# Shaping a nanobody against a DUF3343 protein

The target is a DUF3343 domain-containing protein from a Tissierellia bacterium, and the sequence shown may be one domain of it. The site lies along its last strand and acidic C-terminal tail, together with a neighbouring loop.

Target sequence: MKTYIVTFFTISDALIGERAAKEMELDARLIPVPREISTGCGICLKMKTDAPEKFLETLKREDAEAQACLEWEEGME

Starting nanobody: QVQLQESGGGLVQAGGSLRLSCAVSGIPAGTYHLYWYRQAPGKQRELVAIIFRNGATRYADSAKGRFTISRDNTKNTVYLQMDNLKPEDTAVYYCNAIVGVSQYWGQGTQVTVSS

Structure prediction before any mutation:
């Protein structure tokens, strides 16, 4: 499994993303957006999965849109 | 059409240096994040270094202090300077450009470090 950061254009979409992740039983939580990333809102979803594309498909089904989906290694500096 | 082309790989003795290049076409400079990955035979692909769209950088522990990622926006090219190379750095190195949710991959360049 790998860690991903999903960013959103709006807080509304980020909240939809959190709900979708919970319904899919993903290991995921909302966090403040890391400083390296620019976004339309200040929160993003950090999730561990082997299939990030399934999450992105679920977002689209829920009428939400991810801004970016980035592989993220927690130990990197 | 988006294309990424790696270059600069080769055979080098331990302790030596190489500079990898990832030439990007089809997307404007400054609009993408760029990741360097490597994959050794029989191993999983691993992340080496990142340069974000805003210029911030991150390095894997294995690369920290030895590798430097940088960008030349006038050539739309991202570099990985690799110093003090070790045999365990032997791998195919790939660049991966990310724009939003889209990813673009290069073909890879072989780096071989002999003892």
């Amino acid at each position: 499994m790998k860690t991903y950061i999903v960013t959103f254009f709006t807080i509304s979409d980020a909240l939809i993303g959190e709900r979708a992740a919970k319904e899919m039983e993903l290991d995921a939580r909302l966090i403040p957006v890391p400083r390296e990333i620019s976004t339309g809102c200040g929160i993003c979803l950090k999730m561990k999965t082997d299939a990030p594309e399934k999450f992105l498909e679920t977002l689209k089904r829920e009428d939400a849109e991810a801004q970016a989906c980035l592989e993220w290694e927690e130990g990197m500096e | 059409q988006v294309q990424l082309q790696e270059s600069g790989g080769g055979l080098v003795q331990a302790g030596g240096s190489l500079r990898l290049s990832c030439a990007v076409s089809g997307i404007p400079a400054g609009t993408y994040h760029l990741y360097w990955y490597r994959q050794a035979p029989g191993k999983q692909r691993e992340l080496v270094a990142i340069i974000f769209r805003n210029g911030a950088t991150r390095y894997a522990d294995s690369a920290k202090g030895r590798f430097t990622i940088s960008r030349d926006n006038t050539k739309n090219t991202v570099y990985l300077q690799m110093d003090n190379l070790k045999p365990e750095d032997t791998a195919v190195y790939y660049c991966n450009a990310i724009v939003g949710v889209s990813q673009y991959w290069g073909q890879g360049t072989q780096v071989t470090v002999s003892s």

All structures and binding effects described here are computed, not measured. Numbering is sequential along each chain and follows no antibody scheme. Each step makes replacements in the running best, which is initially the starting nanobody.

## Step 1

Q: In the binder's CDR2, Ile50 rests against target Met76 and Ala56 against target Glu36. What do I50E and A56N do together?

A: The predicted effect is strongly negative, and the start remains the running best. No reliable binding pose emerges. A glutamate probably suits neither the nonpolar methionine nor its acidic surroundings, though Asn56 may share the blame.

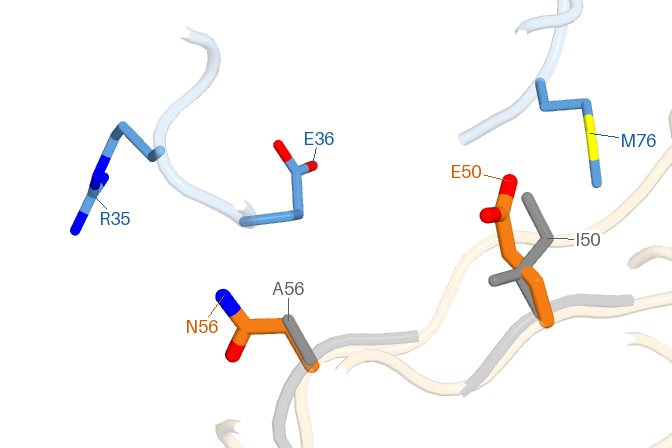
I50E and A56N overlaid on the earlier pose, with old side chains gray, new ones orange and target Arg35, Glu36 and Met76 blue. The close-ups each come from a single predicted structure, whose polar contacts are dashed; only those that persist from model to model count as bonds in the text.

## Step 2

Q: Binder Arg58 forms a salt bridge with target Glu36 and lies against Trp72, Met76 and Glu77. Binder Tyr59 pairs backbones with target Glu77, while binder Val101 touches target Ala66 and Ala68. How do R58K, Y59H and V101I fare?

A: They are dropped, with a strongly negative predicted effect and no dependable pose. Lysine keeps the charge but lacks arginine's flat guanidinium group, which may matter, although any of the three could be responsible.

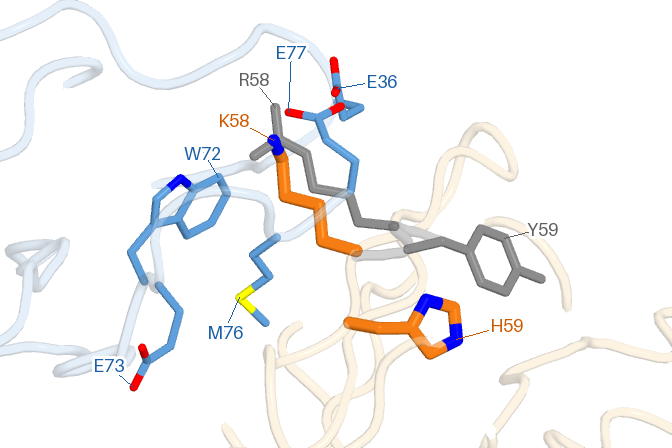
R58K and Y59H beside target Glu36, Trp72, Met76 and Glu77.

## Step 3

Q: What happens with R58S alone, at the arginine that spans target Glu36, Trp72, Met76 and Glu77?

A: A large negative effect is predicted, so Arg58 stays. The complex cannot be modelled with confidence. Short, neutral serine presumably cannot reach across the target's tail or complement its charge.

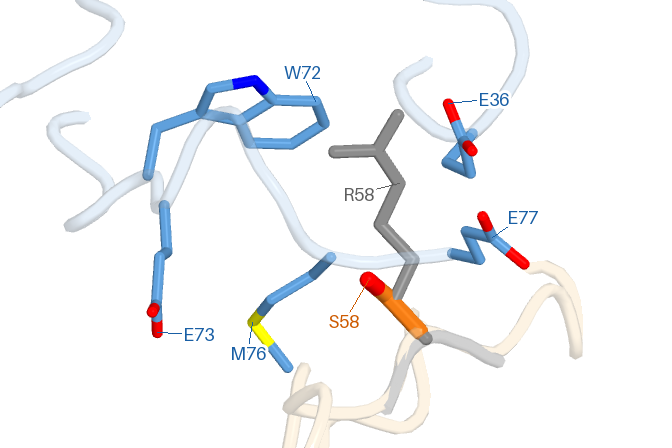
R58S overlaid on the earlier pose, near target Glu36, Trp72, Met76 and Glu77.

## Step 4

Q: Binder Tyr35, in CDR1, leans on target Glu71 and hydrogen-bonds to its backbone. Binder Asn54, in CDR2, grazes target Arg35 and Glu36. What follows from Y35F with N54Y?

A: The pair has a strongly negative predicted effect and is discarded. Its pose is uncertain. Phenylalanine lacks the hydroxyl needed for that hydrogen bond, a plausible cause, but the bulk of Tyr54 could also interfere.

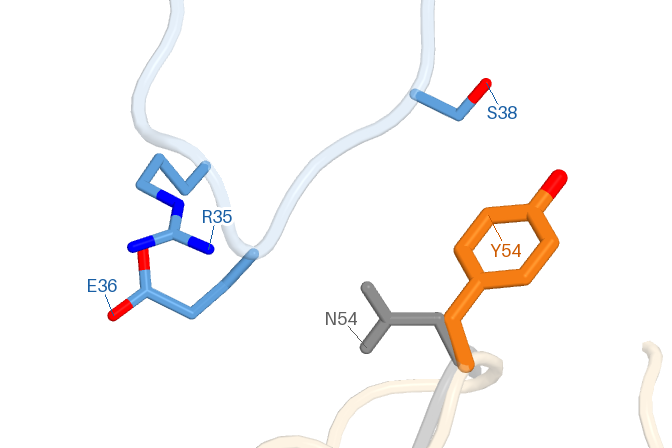
N54Y overlaid on the earlier pose, near target Arg35, Glu36 and Ser38.

## Step 5

Q: Gly100, in the binder's CDR3, lightly brushes target Gln67, Ala68 and Cys69. What does G100D do?

A: Its predicted effect is negative, and glycine is retained. No convincing pose is found. The loop may need glycine's flexibility, or an added acid may be unwelcome beside this strand.

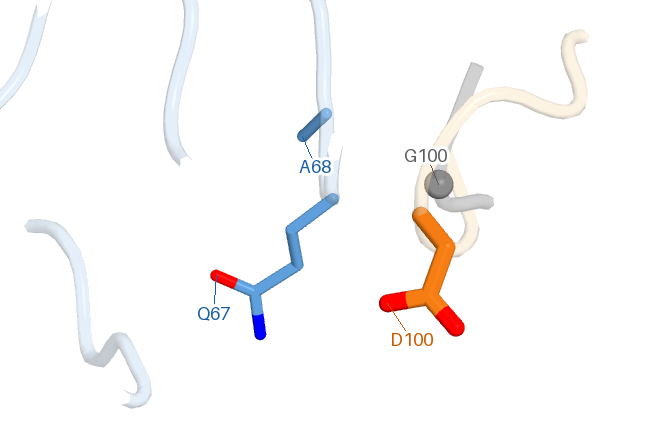
G100D beside target Gln67 and Ala68.

## Step 6

Q: Binder Gln103, also in CDR3, makes no consistent contact with the target. Does Q103R matter?

A: Yes, the predicted effect is positive, and this becomes the running best. Arg103 hydrogen-bonds to the backbone of target Cys69, and binder Val101 gains contact with target Leu56. Arginine's reach probably helps, and its charge may suit the acidic target.

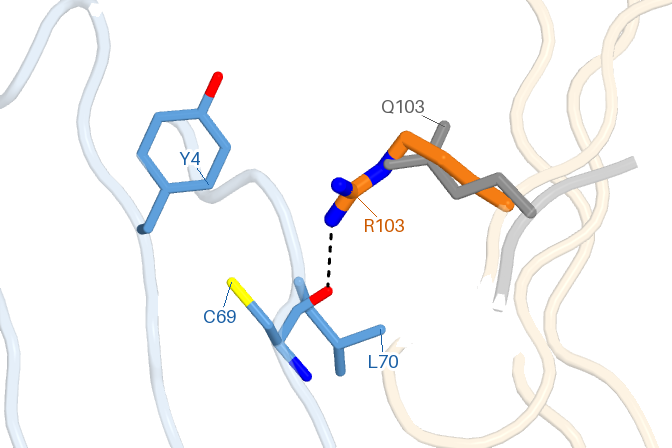
Q103R with target Tyr4, Cys69 and Leu70.

## Step 7

Q: Binder Asn54 skims target Arg35 and Glu36, Ile98 in CDR3 sits against target Leu70, and binder Arg103 bonds to target Cys69. What comes of N54D, I98V and R103K?

A: The predicted effect is heavily negative, and none is kept. Without a trustworthy pose, the cause stays open: Asp54 could repel target Glu36, while the shorter valine and lysine could lose their hold on the strand.

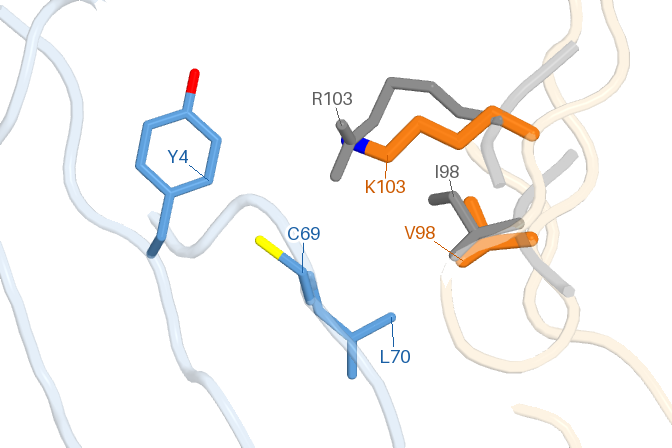
R103K and I98V with target Tyr4, Cys69 and Leu70.

## Step 8

Q: Binder Ile50 touches target Met76, binder Tyr59 pairs backbones with target Glu77, and binder Ile98 meets target Leu70. How do I50V, Y59V and I98L compare?

A: A positive predicted effect carries all three into the running best. Val50 only grazes Met76, Val59 keeps the backbone bond, and Leu98 still meets Leu70. Binder Phe52 gains target Leu70, and binder Asp61 gains packing and a backbone bond with target Gly75, while binder Val101 loses target Ala66. The interface may settle more snugly, but no single replacement can take the credit.

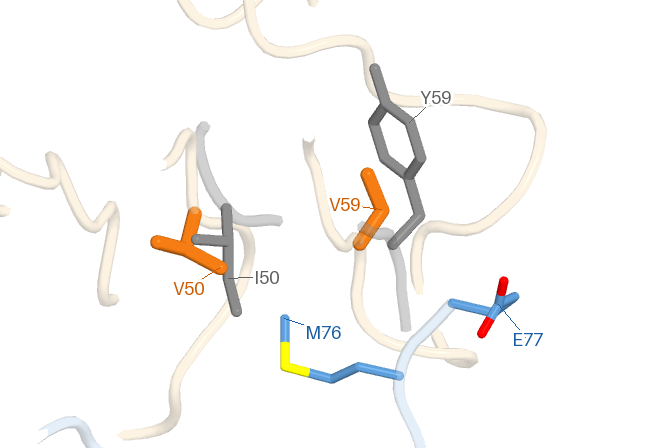
Y59V and I50V beside target Met76 and Glu77.

## Step 9

Q: In the running best, binder Asn54 now hydrogen-bonds to the backbone of target Glu36. What is the effect of N54Q?

A: It is predicted to be positive, and Gln54 is carried forward. The hydrogen bond gives way to packing against target Ile37 and Ser38. The extra methylene likely lets a neutral amide lie further along this loop.

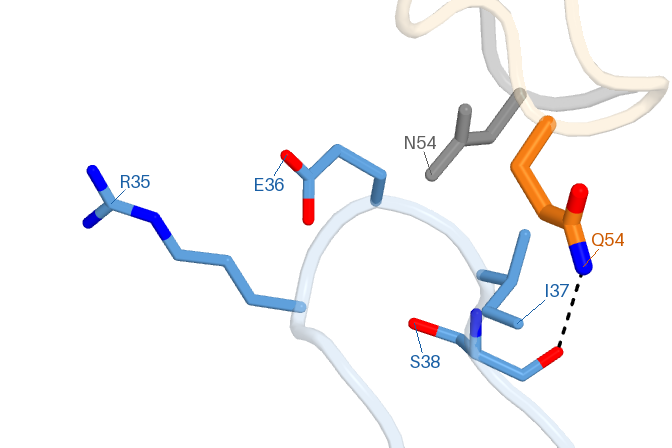
N54Q with target Glu36, Ile37 and Ser38.

## Step 10

Q: Binder Tyr35 holds target Glu71, and binder Ala56 touches target Glu36. Binder Arg58 lies along the target's tail, now bonding to the backbones of Glu73 and Met76. What about Y35W, A56P and R58Q?

A: Together they have a strongly negative predicted effect, leaving the running best unchanged. No reliable pose results. Losing the tyrosine hydroxyl, constraining CDR2 with proline and removing arginine's charge could each contribute.

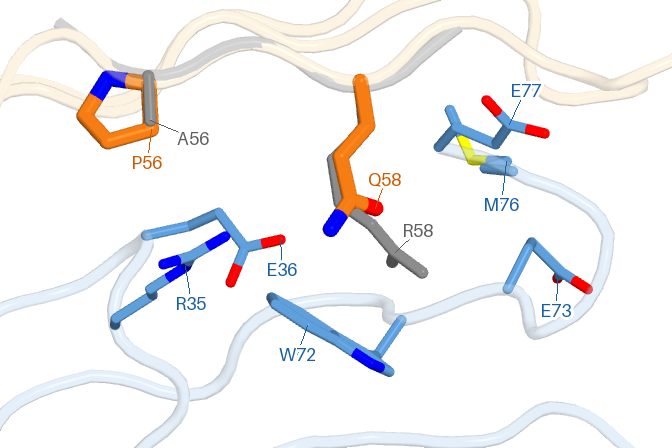
R58Q and A56P overlaid on the earlier pose, near target Glu36, Trp72, Glu73 and Met76.

## Step 11

Q: In CDR2, binder Arg53 has no lasting target contact, and Thr57 only just reaches target Glu77. What do R53L and T57D bring?

A: The predicted effect is positive, so both join the running best. Leu53 likewise has no stable partner, and Asp57 remains at the fringe of Glu77. The contacts do not explain the gain.

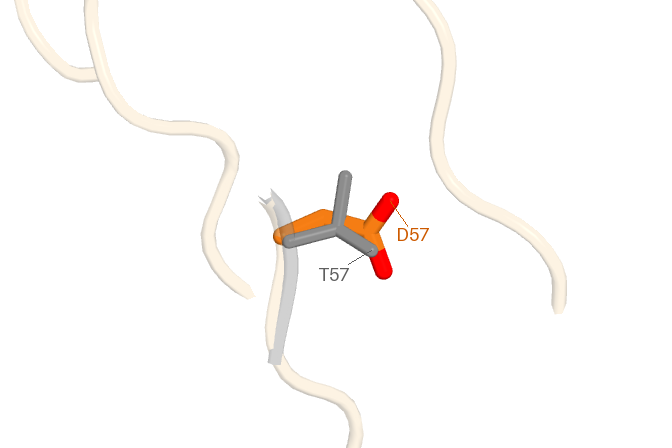
T57D, with no target residue near enough to be drawn.

## Step 12

Q: Binder Phe52, in CDR2, nestles among target Glu36, Ile37, Leu70 and Trp72. Binder Tyr35 and Ala56 meet target Glu71 and Glu36, respectively. How do Y35N, F52V and A56G turn out?

A: A large negative effect is predicted, and they are set aside. The binder cannot be placed confidently. All three side chains shrink, which probably strips packing from the centre of the interface.

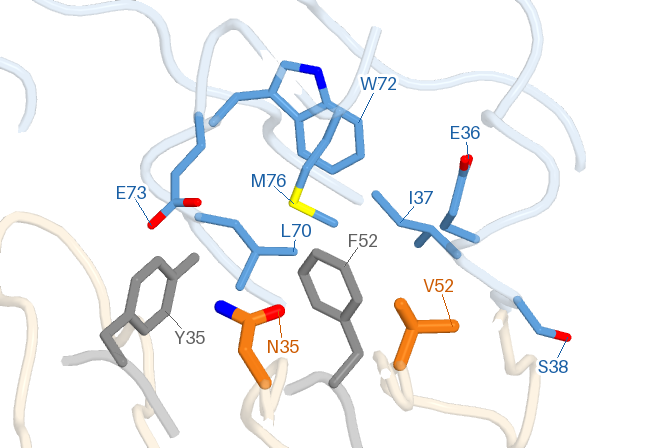
F52V and Y35N with target Glu36, Ile37, Leu70 and Trp72.

## Step 13

Q: Binder Tyr35 lies against target Glu71 and bonds to its backbone. What does Y35K do by itself?

A: The predicted effect is strongly negative, so tyrosine stays. No credible pose appears. Although lysine could in principle pair with glutamate, this position seems to depend on a ring that packs and presents a hydroxyl to the backbone.

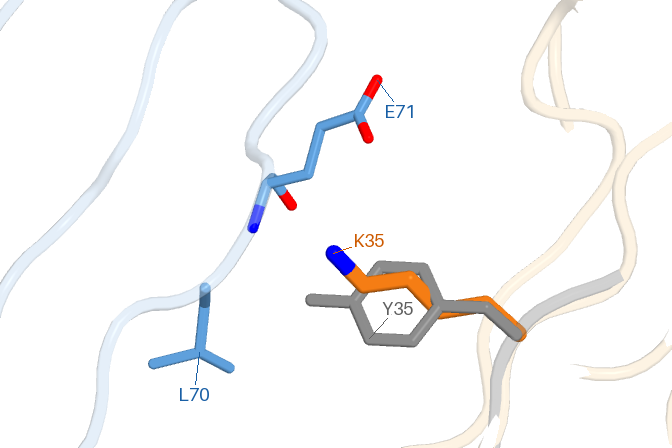
Y35K overlaid on the earlier pose, near target Leu70 and Glu71.

## Step 14

Q: Binder His33, in CDR1, touches target Leu70, binder Tyr35 holds target Glu71, and binder Val50 grazes target Met76. What results from H33Y, Y35E and V50I?

A: Their predicted effect is negative, and the running best stands. Tyr33 keeps the Leu70 contact, Ile50 brushes Leu70 and Met76, and Glu35 hardly reaches Glu71. Binder Arg45 gains a backbone hydrogen bond with target Lys2, while binder Gln54 loses target Ile37. Losing Tyr35's bond and packing is a likely cost, though it is not isolated here.

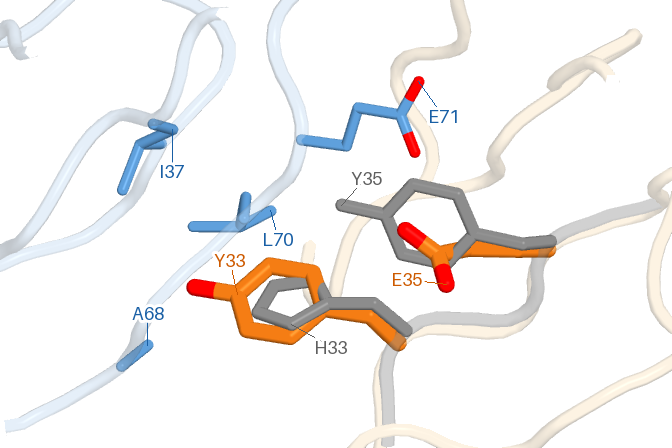
H33Y and Y35E with target Ile37, Ala68, Leu70 and Glu71.

## Step 15

Q: Binder Arg103 now makes only glancing contact with target Cys69, Leu70 and Glu71. What does R103L change?

A: Its predicted effect is strongly negative, and arginine remains. The variant has no dependable pose. Such light contacts do not explain so large a loss, but arginine's charge and hydrogen-bonding reach may matter near the acidic strand.

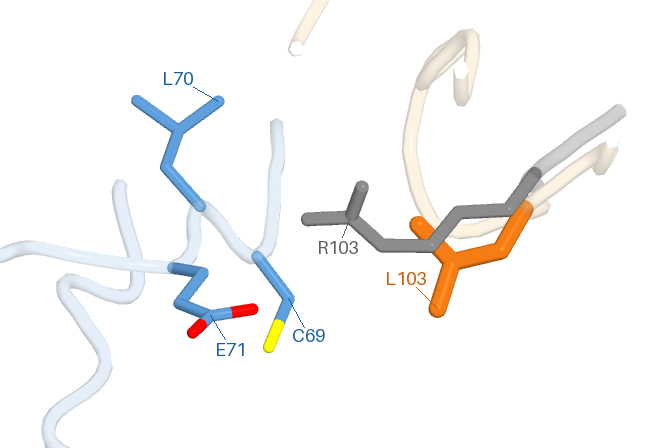
R103L beside target Cys69, Leu70 and Glu71.

## Step 16

Q: Binder Gln54 rests on target Ile37, and binder Val59 pairs backbones with target Glu77. How does Q54R with V59Y fare?

A: The pair is rejected, its predicted effect being heavily negative. Arg54 meets target Ser38, while Tyr59 loses the backbone bond and merely brushes target Glu73. Binder Arg58 regains its salt bridge with target Glu36 but leaves Glu77, and binder Ala60 gains target Glu73. Binder Leu47 loses target Met76, and binder Asp61 loses its bond to target Gly75. The loosened tail probably outweighs the new contacts.

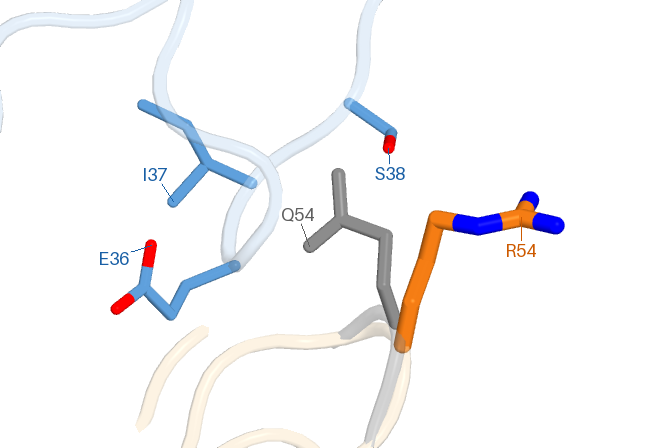
Q54R with target Glu36, Ile37 and Ser38.

## Step 17

Q: Binder Ala56 sits against target Glu36. What happens with A56R?

A: A strongly negative effect is predicted, and alanine is kept. No pose can be assigned with confidence. Despite the opposite charges, there is probably too little room here for arginine.

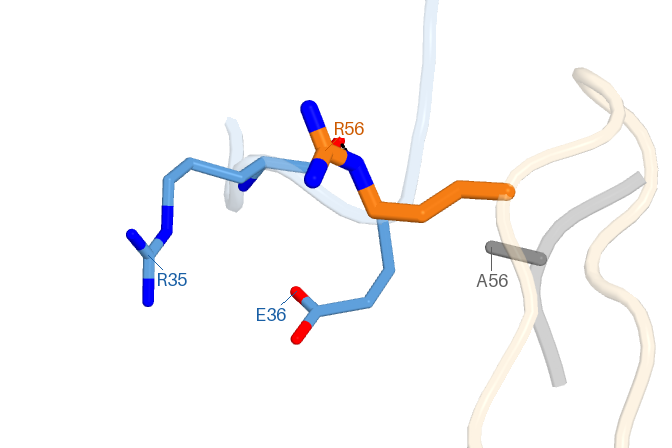
A56R beside target Arg35 and Glu36.

## The resulting design

The overall best is the design from step 11, carrying I50V, R53L, N54Q, T57D, Y59V, I98L and Q103R. It is predicted to be far better than the start, and its interface is modelled with confidence.

Final sequence: QVQLQESGGGLVQAGGSLRLSCAVSGIPAGTYHLYWYRQAPGKQRELVAVIFLQGADRVADSAKGRFTISRDNTKNTVYLQMDNLKPEDTAVYYCNALVGVSRYWGQGTQVTVSS

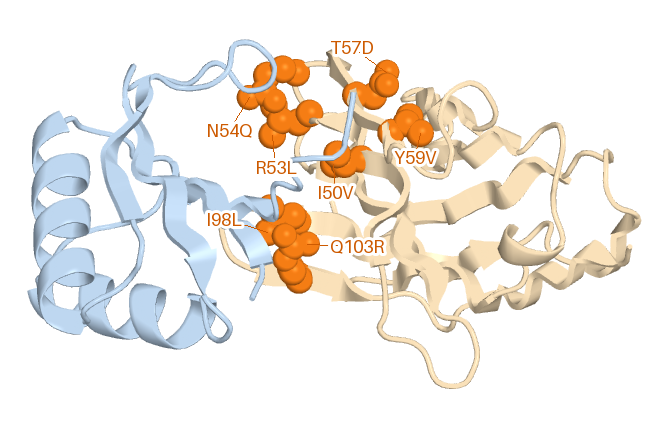
The whole final complex, with the target pale blue, the binder pale orange and side chains that differ from the start as orange spheres.

## What this target wants

Along the target's strand, the predictions favor binder Tyr35 and framework Tyr37 hydrogen-bonding to target Glu71, with binder His33, Phe52 and Leu98 gathered around target Leu70. In CDR3 they favor glycine at 100 and arginine at 103, while nonpolar Val101 meets target Leu56 and Ala68.

At the target's tail, they favor binder Arg58 lying across Trp72, Met76 and Glu77, supported by binder Leu47 and by backbone bonds from binder positions 59 and 61. Against the target's Glu36 to Ser38 loop, they favor a small alanine at binder position 56 and a neutral glutamine at 54.

The predictions argue against replacing binder Tyr35, Arg58 or Arg103, enlarging Ala56, or putting an acid at 100. Placing a positive charge near a target glutamate is not enough, as shape and backbone hydrogen bonds appear to count for more.